A tyrosine sits partway along a helix in Excinuclease ABC subunit C, a DNA repair protein from Pseudomonadota, with hydrophobic residues around it and a glutamate one turn away. That surface is the site for the nanobody we follow here.

The target sequence is: MWYVYFLKLSSGDIYVGSTNDLKRRFSLHRAGQVLSTKARLPVELKSYVAVETKEHARELEIYFKSGSGKAVALKRLVRTSKPAE

The starting nanobody is: QWQLVESGGGLVQAGGSLRLSCTASGFPVSKVGNGWYRQTAGNEREWVAFIFTFGFALYADSVKGRFTISRDNAKNTVYLQMNSLKPEDTAVYYCAAHEIEGRRVKEYWGQGTPVTVSS

Predicted structure:
Amino acid sequence: MWYVYFLKLSSGDIYVGSTNDLKRRFSLHRAGQVLSTKARLPVELKSYVAVETKEHARELEIYFKSGSGKAVALKRLVRTSKPAE
Amino acid sequence: QWQLVESGGGLVQAGGSLRLSCTASGFPVSKVGNGWYRQTAGNEREWVAFIFTFGFALYADSVKGRFTISRDNAKNTVYLQMNSLKPEDTAVYYCAAHEIEGRRVKEYWGQGTPVTVSS
């Protein structure tokens, strides 16, 4: 299972990432071990989407990092998306 | 050149249904993300629905449960089935394609099809 996740940074910006181990990856972010986010701690995990494959996660991540896709994620996923349980 | 052509718009009474079509030429719809957006006069274009290459779909809260995005690869066409239409759904509807090139997304847009929902 792969996860595309959304963090709220201290700057107020939303960071998009992907991983196959969300708990471990989020712990690294919180500990300042991820270069792309360490300057903007603290971080908050707002939501994530679970997909079956790395390639699907890559498609989601690339889309949600784009201007149009980030607007969609802010409107839909950061407020309302729930993890698959 | 990539082209997207919307059709199926028109006048419909509240509670009615309408199916919008977006036919692509120059590329297969199966290899790109596809979205529907709408715009009313004096406002910014609003996202309605999006479908990824693997069939995962997302909807705006205002249309969830009423609208369905789908794809027919044989006809190279993306659809928006709109049920239980409301006057607030009145807008020009635009089809979009999102091609992933490396780590960038290239966006292609149709010219729009008007939808009017009367009370």

Every structure here is computed rather than measured, and so is every verdict on whether a swap helps binding, hurts it or leaves it alone. Residues are numbered sequentially along each chain, not by an antibody scheme.

In the starting model, the binder's CDR2 and CDR3 loops both reach that tyrosine, Y63, and that glutamate, E59. Every swap is in the binder, and each mutant is built on the running best and compared with it, beginning with the starting design.

V105Y, in CDR3, ranks far worse. The valine rests against the target's I62 and S66, and with tyrosine there the model cannot place the binder reliably. A large aromatic ring may simply need more room than this spot offers.

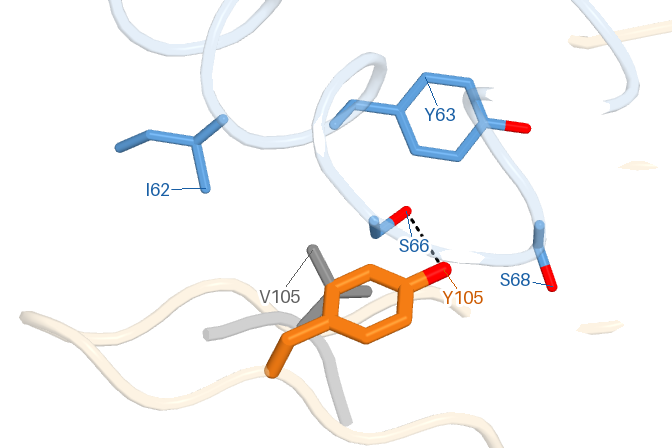
V105Y is shown with the old side chain in gray, the new one in orange and the target's I62, Y63, S66 and S68 in blue. Only one of the repeated predictions is pictured each time, with dashes for its possible hydrogen bonds; the text counts only contacts that most of the models share.

With F54R, in CDR2, predicted affinity is much lower. The phenylalanine lies among the target's V51, H56, E59 and L60, where a strand meets the helix, while the arginine mutant has no dependable binding position. A flexible, charged side chain is probably a poor substitute for a flat nonpolar ring, even with a glutamate nearby.

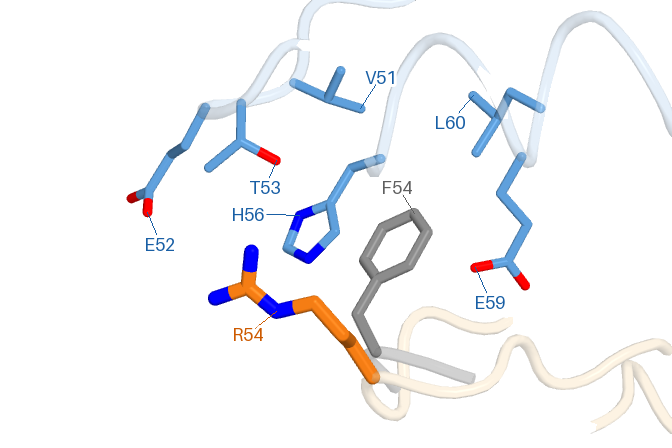
F54R is overlaid on the earlier design's pose, near the target's V51, H56, E59 and L60.

P28T leaves the ranking about where it was. Neither proline nor threonine keeps up a contact with the target from this CDR1 position, which may be why the swap matters so little. It is not kept.

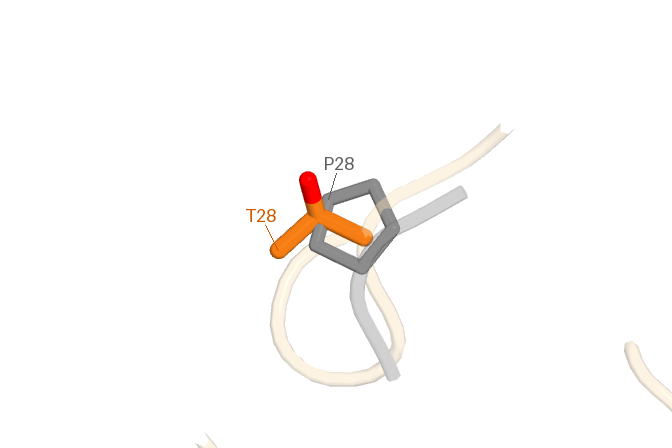
P28T is shown with no target residue close enough to draw.

F54I makes the nanobody far less likely to bind, by the model. The ring's fit against the target's V51, H56, E59 and L60 gives way to an uncertain docking. Isoleucine is hydrophobic too, so the site seems to care about shape, and a shorter, branched side chain cannot cover the same surface.

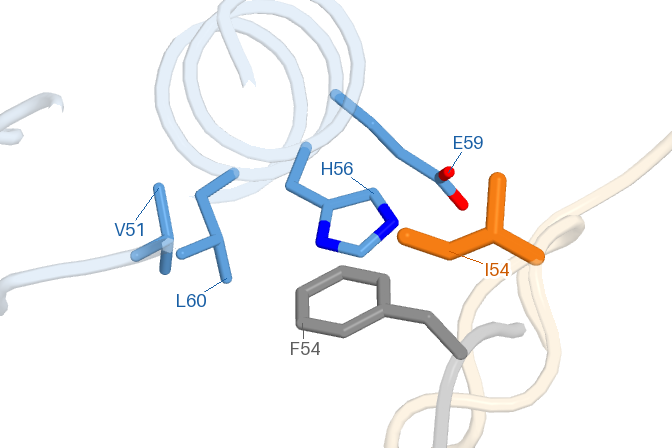
F54I appears beside the target's V51, H56, E59 and L60.

After F56L, in CDR2, predicted affinity is essentially unchanged. Phenylalanine leans on the target's V49 in the strand, whereas leucine leans on L60 in the helix. One hydrophobic contact apparently stands in for the other, and the running best keeps F56.

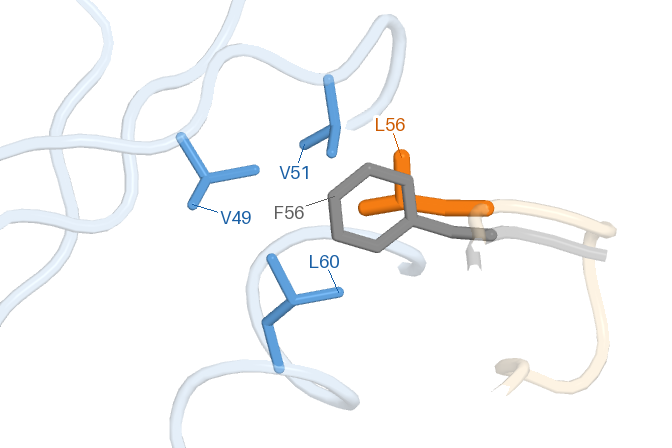
F56L is drawn with the target's V49, V51 and L60.

The triple mutant F52V, T53N and V105S ranks far worse. Before the swaps, the binder's F52 nestles against the target's E59, L60, Y63 and F64, its T53 hydrogen-bonds to E59 through both backbone and side chain, and its V105 meets I62 and S66. Afterward no trustworthy complex emerges. Lost nonpolar surface and disturbed hydrogen bonds are both plausible causes, but the swaps cannot be judged separately.

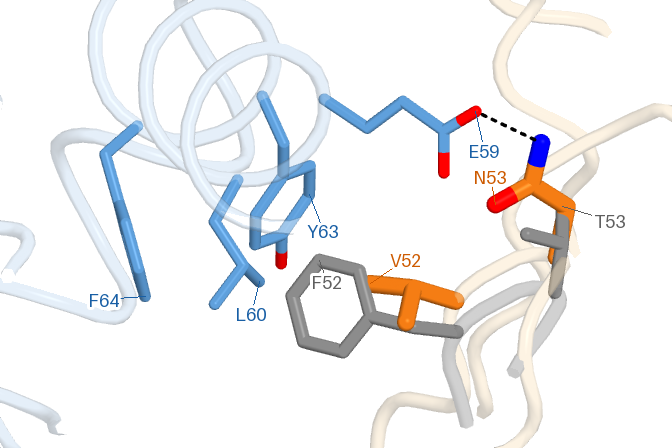
F52V and T53N are shown against the target's E59, L60, Y63 and F64.

F54N lowers predicted affinity sharply. With asparagine, the model no longer settles on a placement. This small, polar side chain presumably cannot replace the ring's nonpolar contact with the target's V51 and L60.

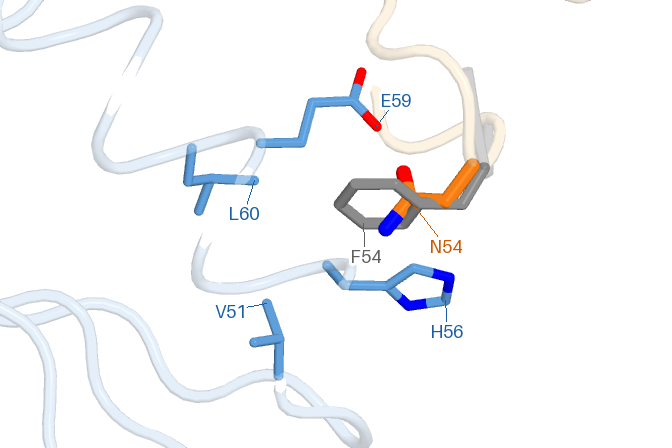
F54N is laid onto the earlier design's pose beside the target's V51, H56, E59 and L60.

The F54Y mutant is much less likely to bind, by the model. Tyrosine keeps the ring that sits among the target's V51, H56, E59 and L60 and adds only a hydroxyl, yet the binder's position becomes uncertain. The ring's tip may have no space, or no hydrogen-bonding partner, for a polar group.

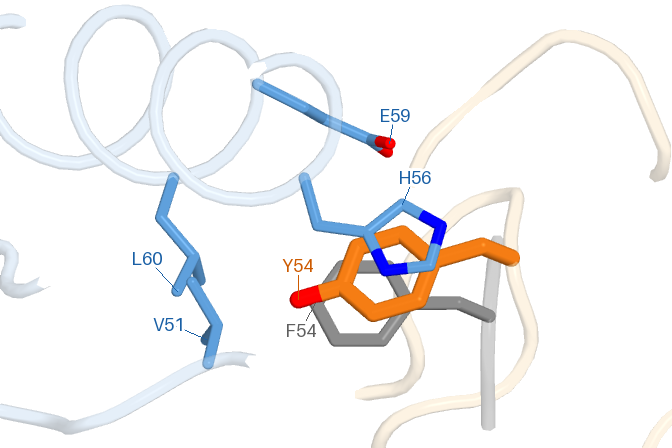
F54Y is pictured with the target's V51, H56, E59 and L60.

F50W, in CDR2, ranks worse. The binder's F50 presses on the target's Y63, and the tryptophan version yields no reliable arrangement of the two proteins. One reading is that the larger double ring crowds the tyrosine.

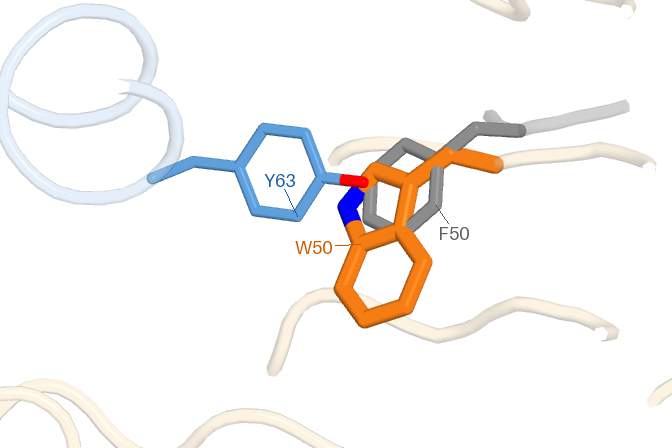
F50W is shown next to the target's Y63.

Combining F52V, I100Y and V105K sends predicted affinity far lower. In the running best, F52 spans the target helix from E59 to F64, I100 lies on the target's E59 and I62, and V105 lies on I62 and S66. The mutant cannot be docked with any certainty. It shrinks one hydrophobic side chain, enlarges another and puts a charge in place of the third, and any of these could be responsible.

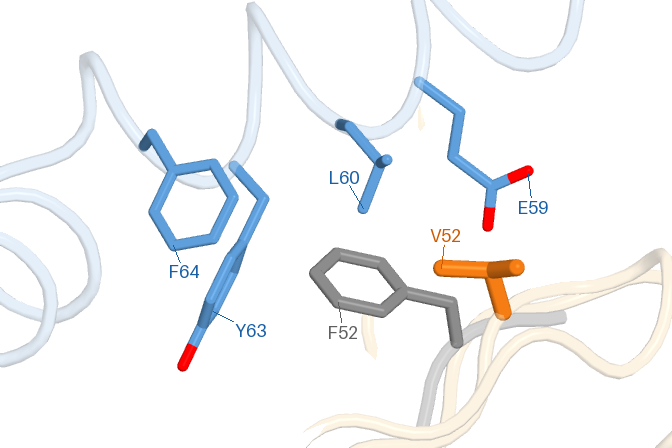
F52V is drawn with the target's E59, L60, Y63 and F64.

F56M, V105I and E107Q together make the nanobody more likely to bind, by the model. Methionine keeps the contact with the target's V49. Isoleucine holds on to I62 and reaches Y63 where valine met S66, and glutamine only grazes S68, to which the glutamate had a hydrogen bond. Isoleucine's extra carbon may fill the space along the helix better, but no mutant isolates it. All three swaps enter the running best.

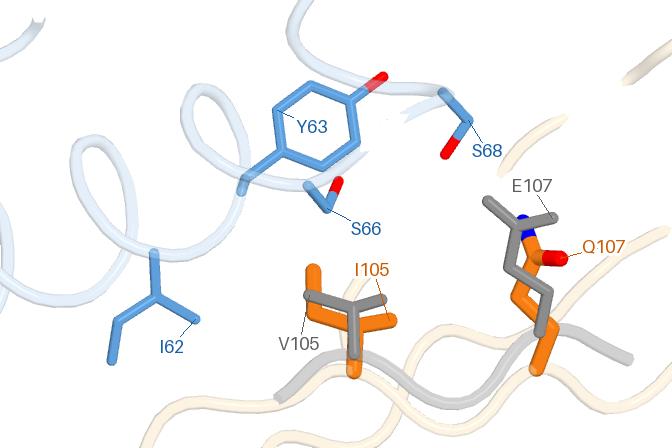
V105I and E107Q appear with the target's I62, Y63, S66 and S68.

N34F, in CDR1, ranks about the same. Neither side chain has a lasting contact with the target. A salt bridge appears elsewhere, between the binder's D61 and the target's R79, but brings no clear gain, and the swap is left behind.

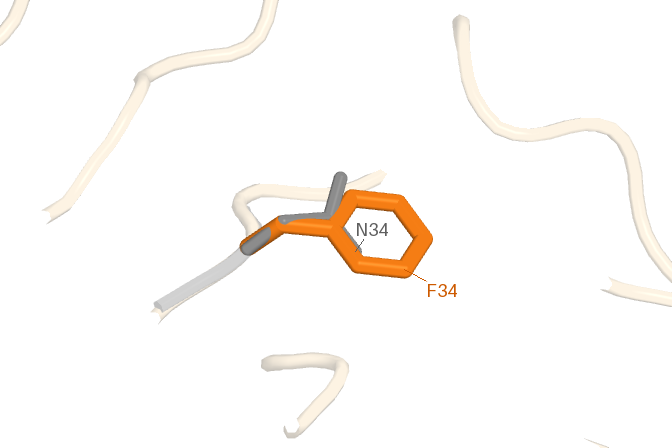
N34F is shown with no target residue near enough to include.

Predicted affinity falls steeply with T53Y. The binder's threonine sits against the target's E59 and hydrogen-bonds to it through both backbone and side chain, while the tyrosine mutant finds no convincing fit. Tyrosine has a hydroxyl too, but carries it much farther from the backbone, probably too far to hold the same glutamate.

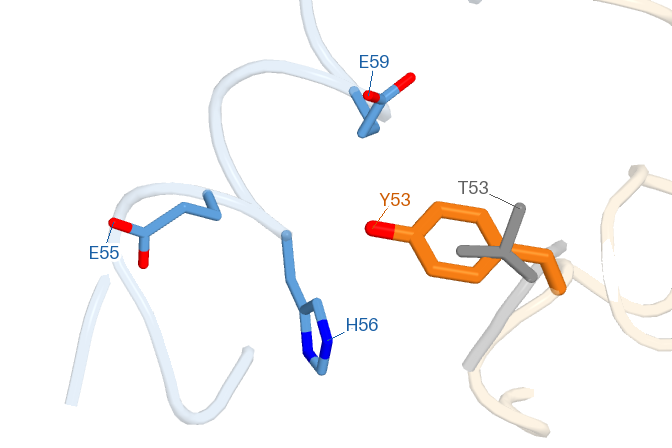
The binder's T53Y is drawn with the target's E55, H56 and E59.

F50V raises predicted affinity. Valine only brushes the target's Y63, where phenylalanine lay against it, and the binder's Y59 regains a backbone hydrogen bond to the target's R76 that the starting design also had. Since tryptophan here ranks worse, less bulk may let the surrounding interface settle more comfortably. V50 joins the running best.

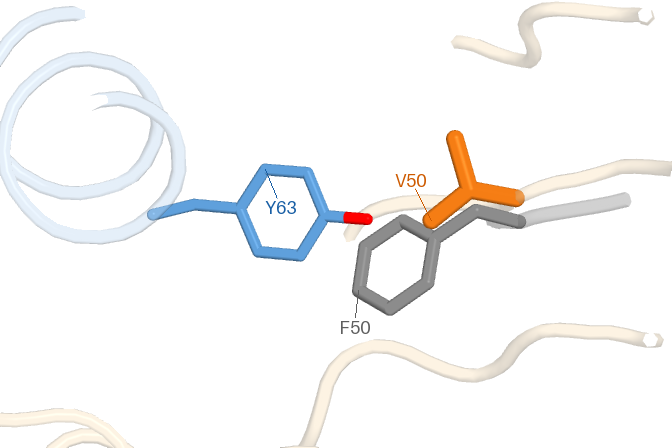
F50V is pictured beside the target's Y63.

H98N, in CDR3, ranks better. Histidine rests on the target's Y63, while the smaller asparagine hardly reaches it. A hydrogen bond that the binder's Q107 makes to the target's S68 in the running best also disappears. These losses do not explain the gain, though extra room around Y63 would echo position 50. The swap is carried forward.

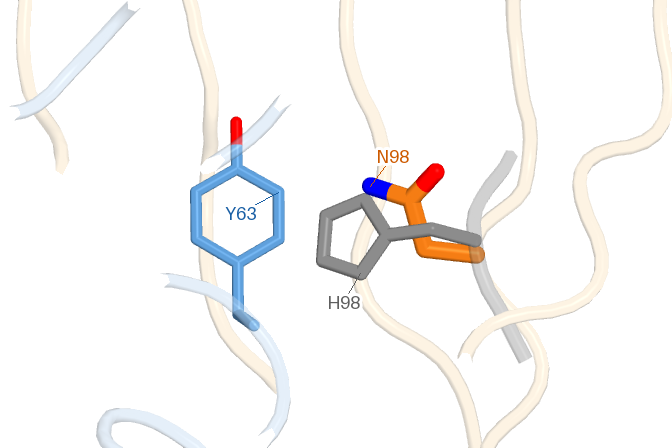
H98N is shown alongside the target's Y63.

With F52M, T53H and F54V, the model finds binding far less likely. These consecutive binder residues cover the target's V51, H56, E59, L60 and Y63 and supply the hydrogen bonds to E59, and replacing them leaves the complex poorly defined. The result agrees with the single swaps at 53 and 54, but says little about methionine at 52 alone.

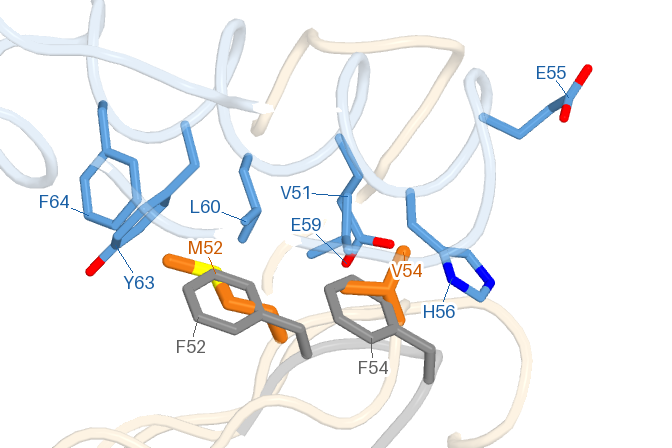
F52M and F54V are overlaid on the earlier design's pose, with target residues including V51, H56, E59, L60 and Y63.

F54Y, now made on the updated running best, ranks far worse. This time the model does place the tyrosine, which keeps the contacts with the target's V51, H56 and L60 but loses the one with E59. Accommodating the hydroxyl may shift the ring away from the glutamate, and the penalty is large in both backgrounds.

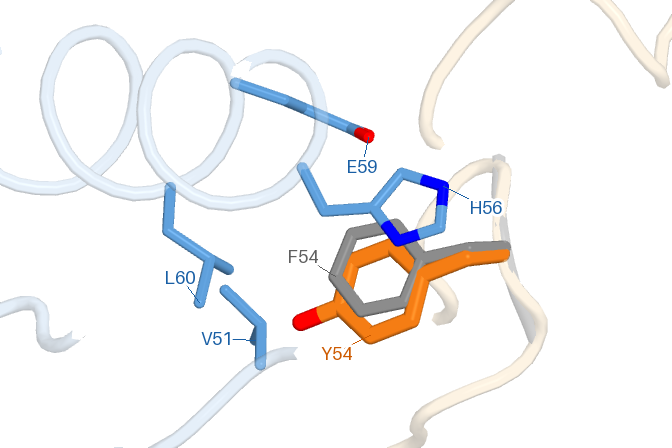
F54Y appears among the target's V51, H56, E59 and L60.

The best design overall carries F50V, F56M, H98N, V105I and E107Q. It ranks far better than the start, although the model is only moderately confident of its interface.

Its sequence is: QWQLVESGGGLVQAGGSLRLSCTASGFPVSKVGNGWYRQTAGNEREWVAVIFTFGMALYADSVKGRFTISRDNAKNTVYLQMNSLKPEDTAVYYCAANEIEGRRIKQYWGQGTPVTVSS

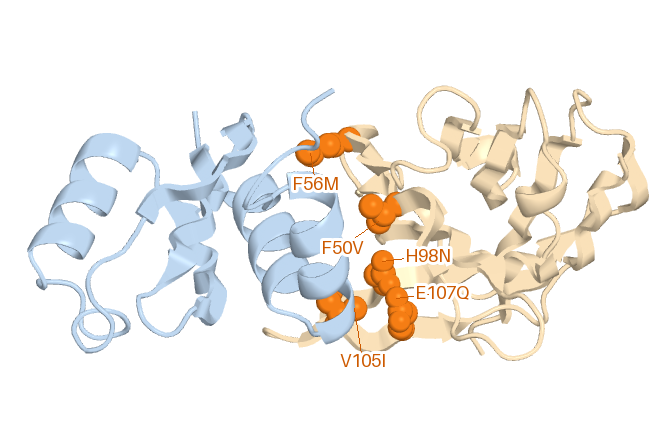
The whole final complex is shown with the target in pale blue, the binder in pale orange and the side chains that differ from the start as orange spheres.

For this target, the predictions favor a CDR2 anchored around the target's E59 and L60. Binder position 54 calls for phenylalanine, since arginine, isoleucine, asparagine and even tyrosine all rank far worse. Threonine at 53 supplies the hydrogen bonds to E59. Phenylalanine at 52 covers E59, L60 and Y63 and looks worth keeping, though it is only ever changed alongside other residues. Position 56 is more forgiving, with phenylalanine, leucine and methionine each finding the target's V49 or L60.

In CDR3, the favored design lays medium-sized aliphatic side chains, I100 and I105, on the target's I62, while the backbone of G102 hydrogen-bonds to the target's R58. Farther along, the binder's L58 meets the target's F64 and L77, its W47 meets V72 and R76, and its D61 pairs with R79, though no swap tests these.

Beside the target's Y63, the predictions prefer smaller side chains, valine at 50 and asparagine at 98, even at the cost of direct contact. They argue against adding bulky aromatic rings at 50, 53 or 105, and against giving up the plain phenyl ring at 54.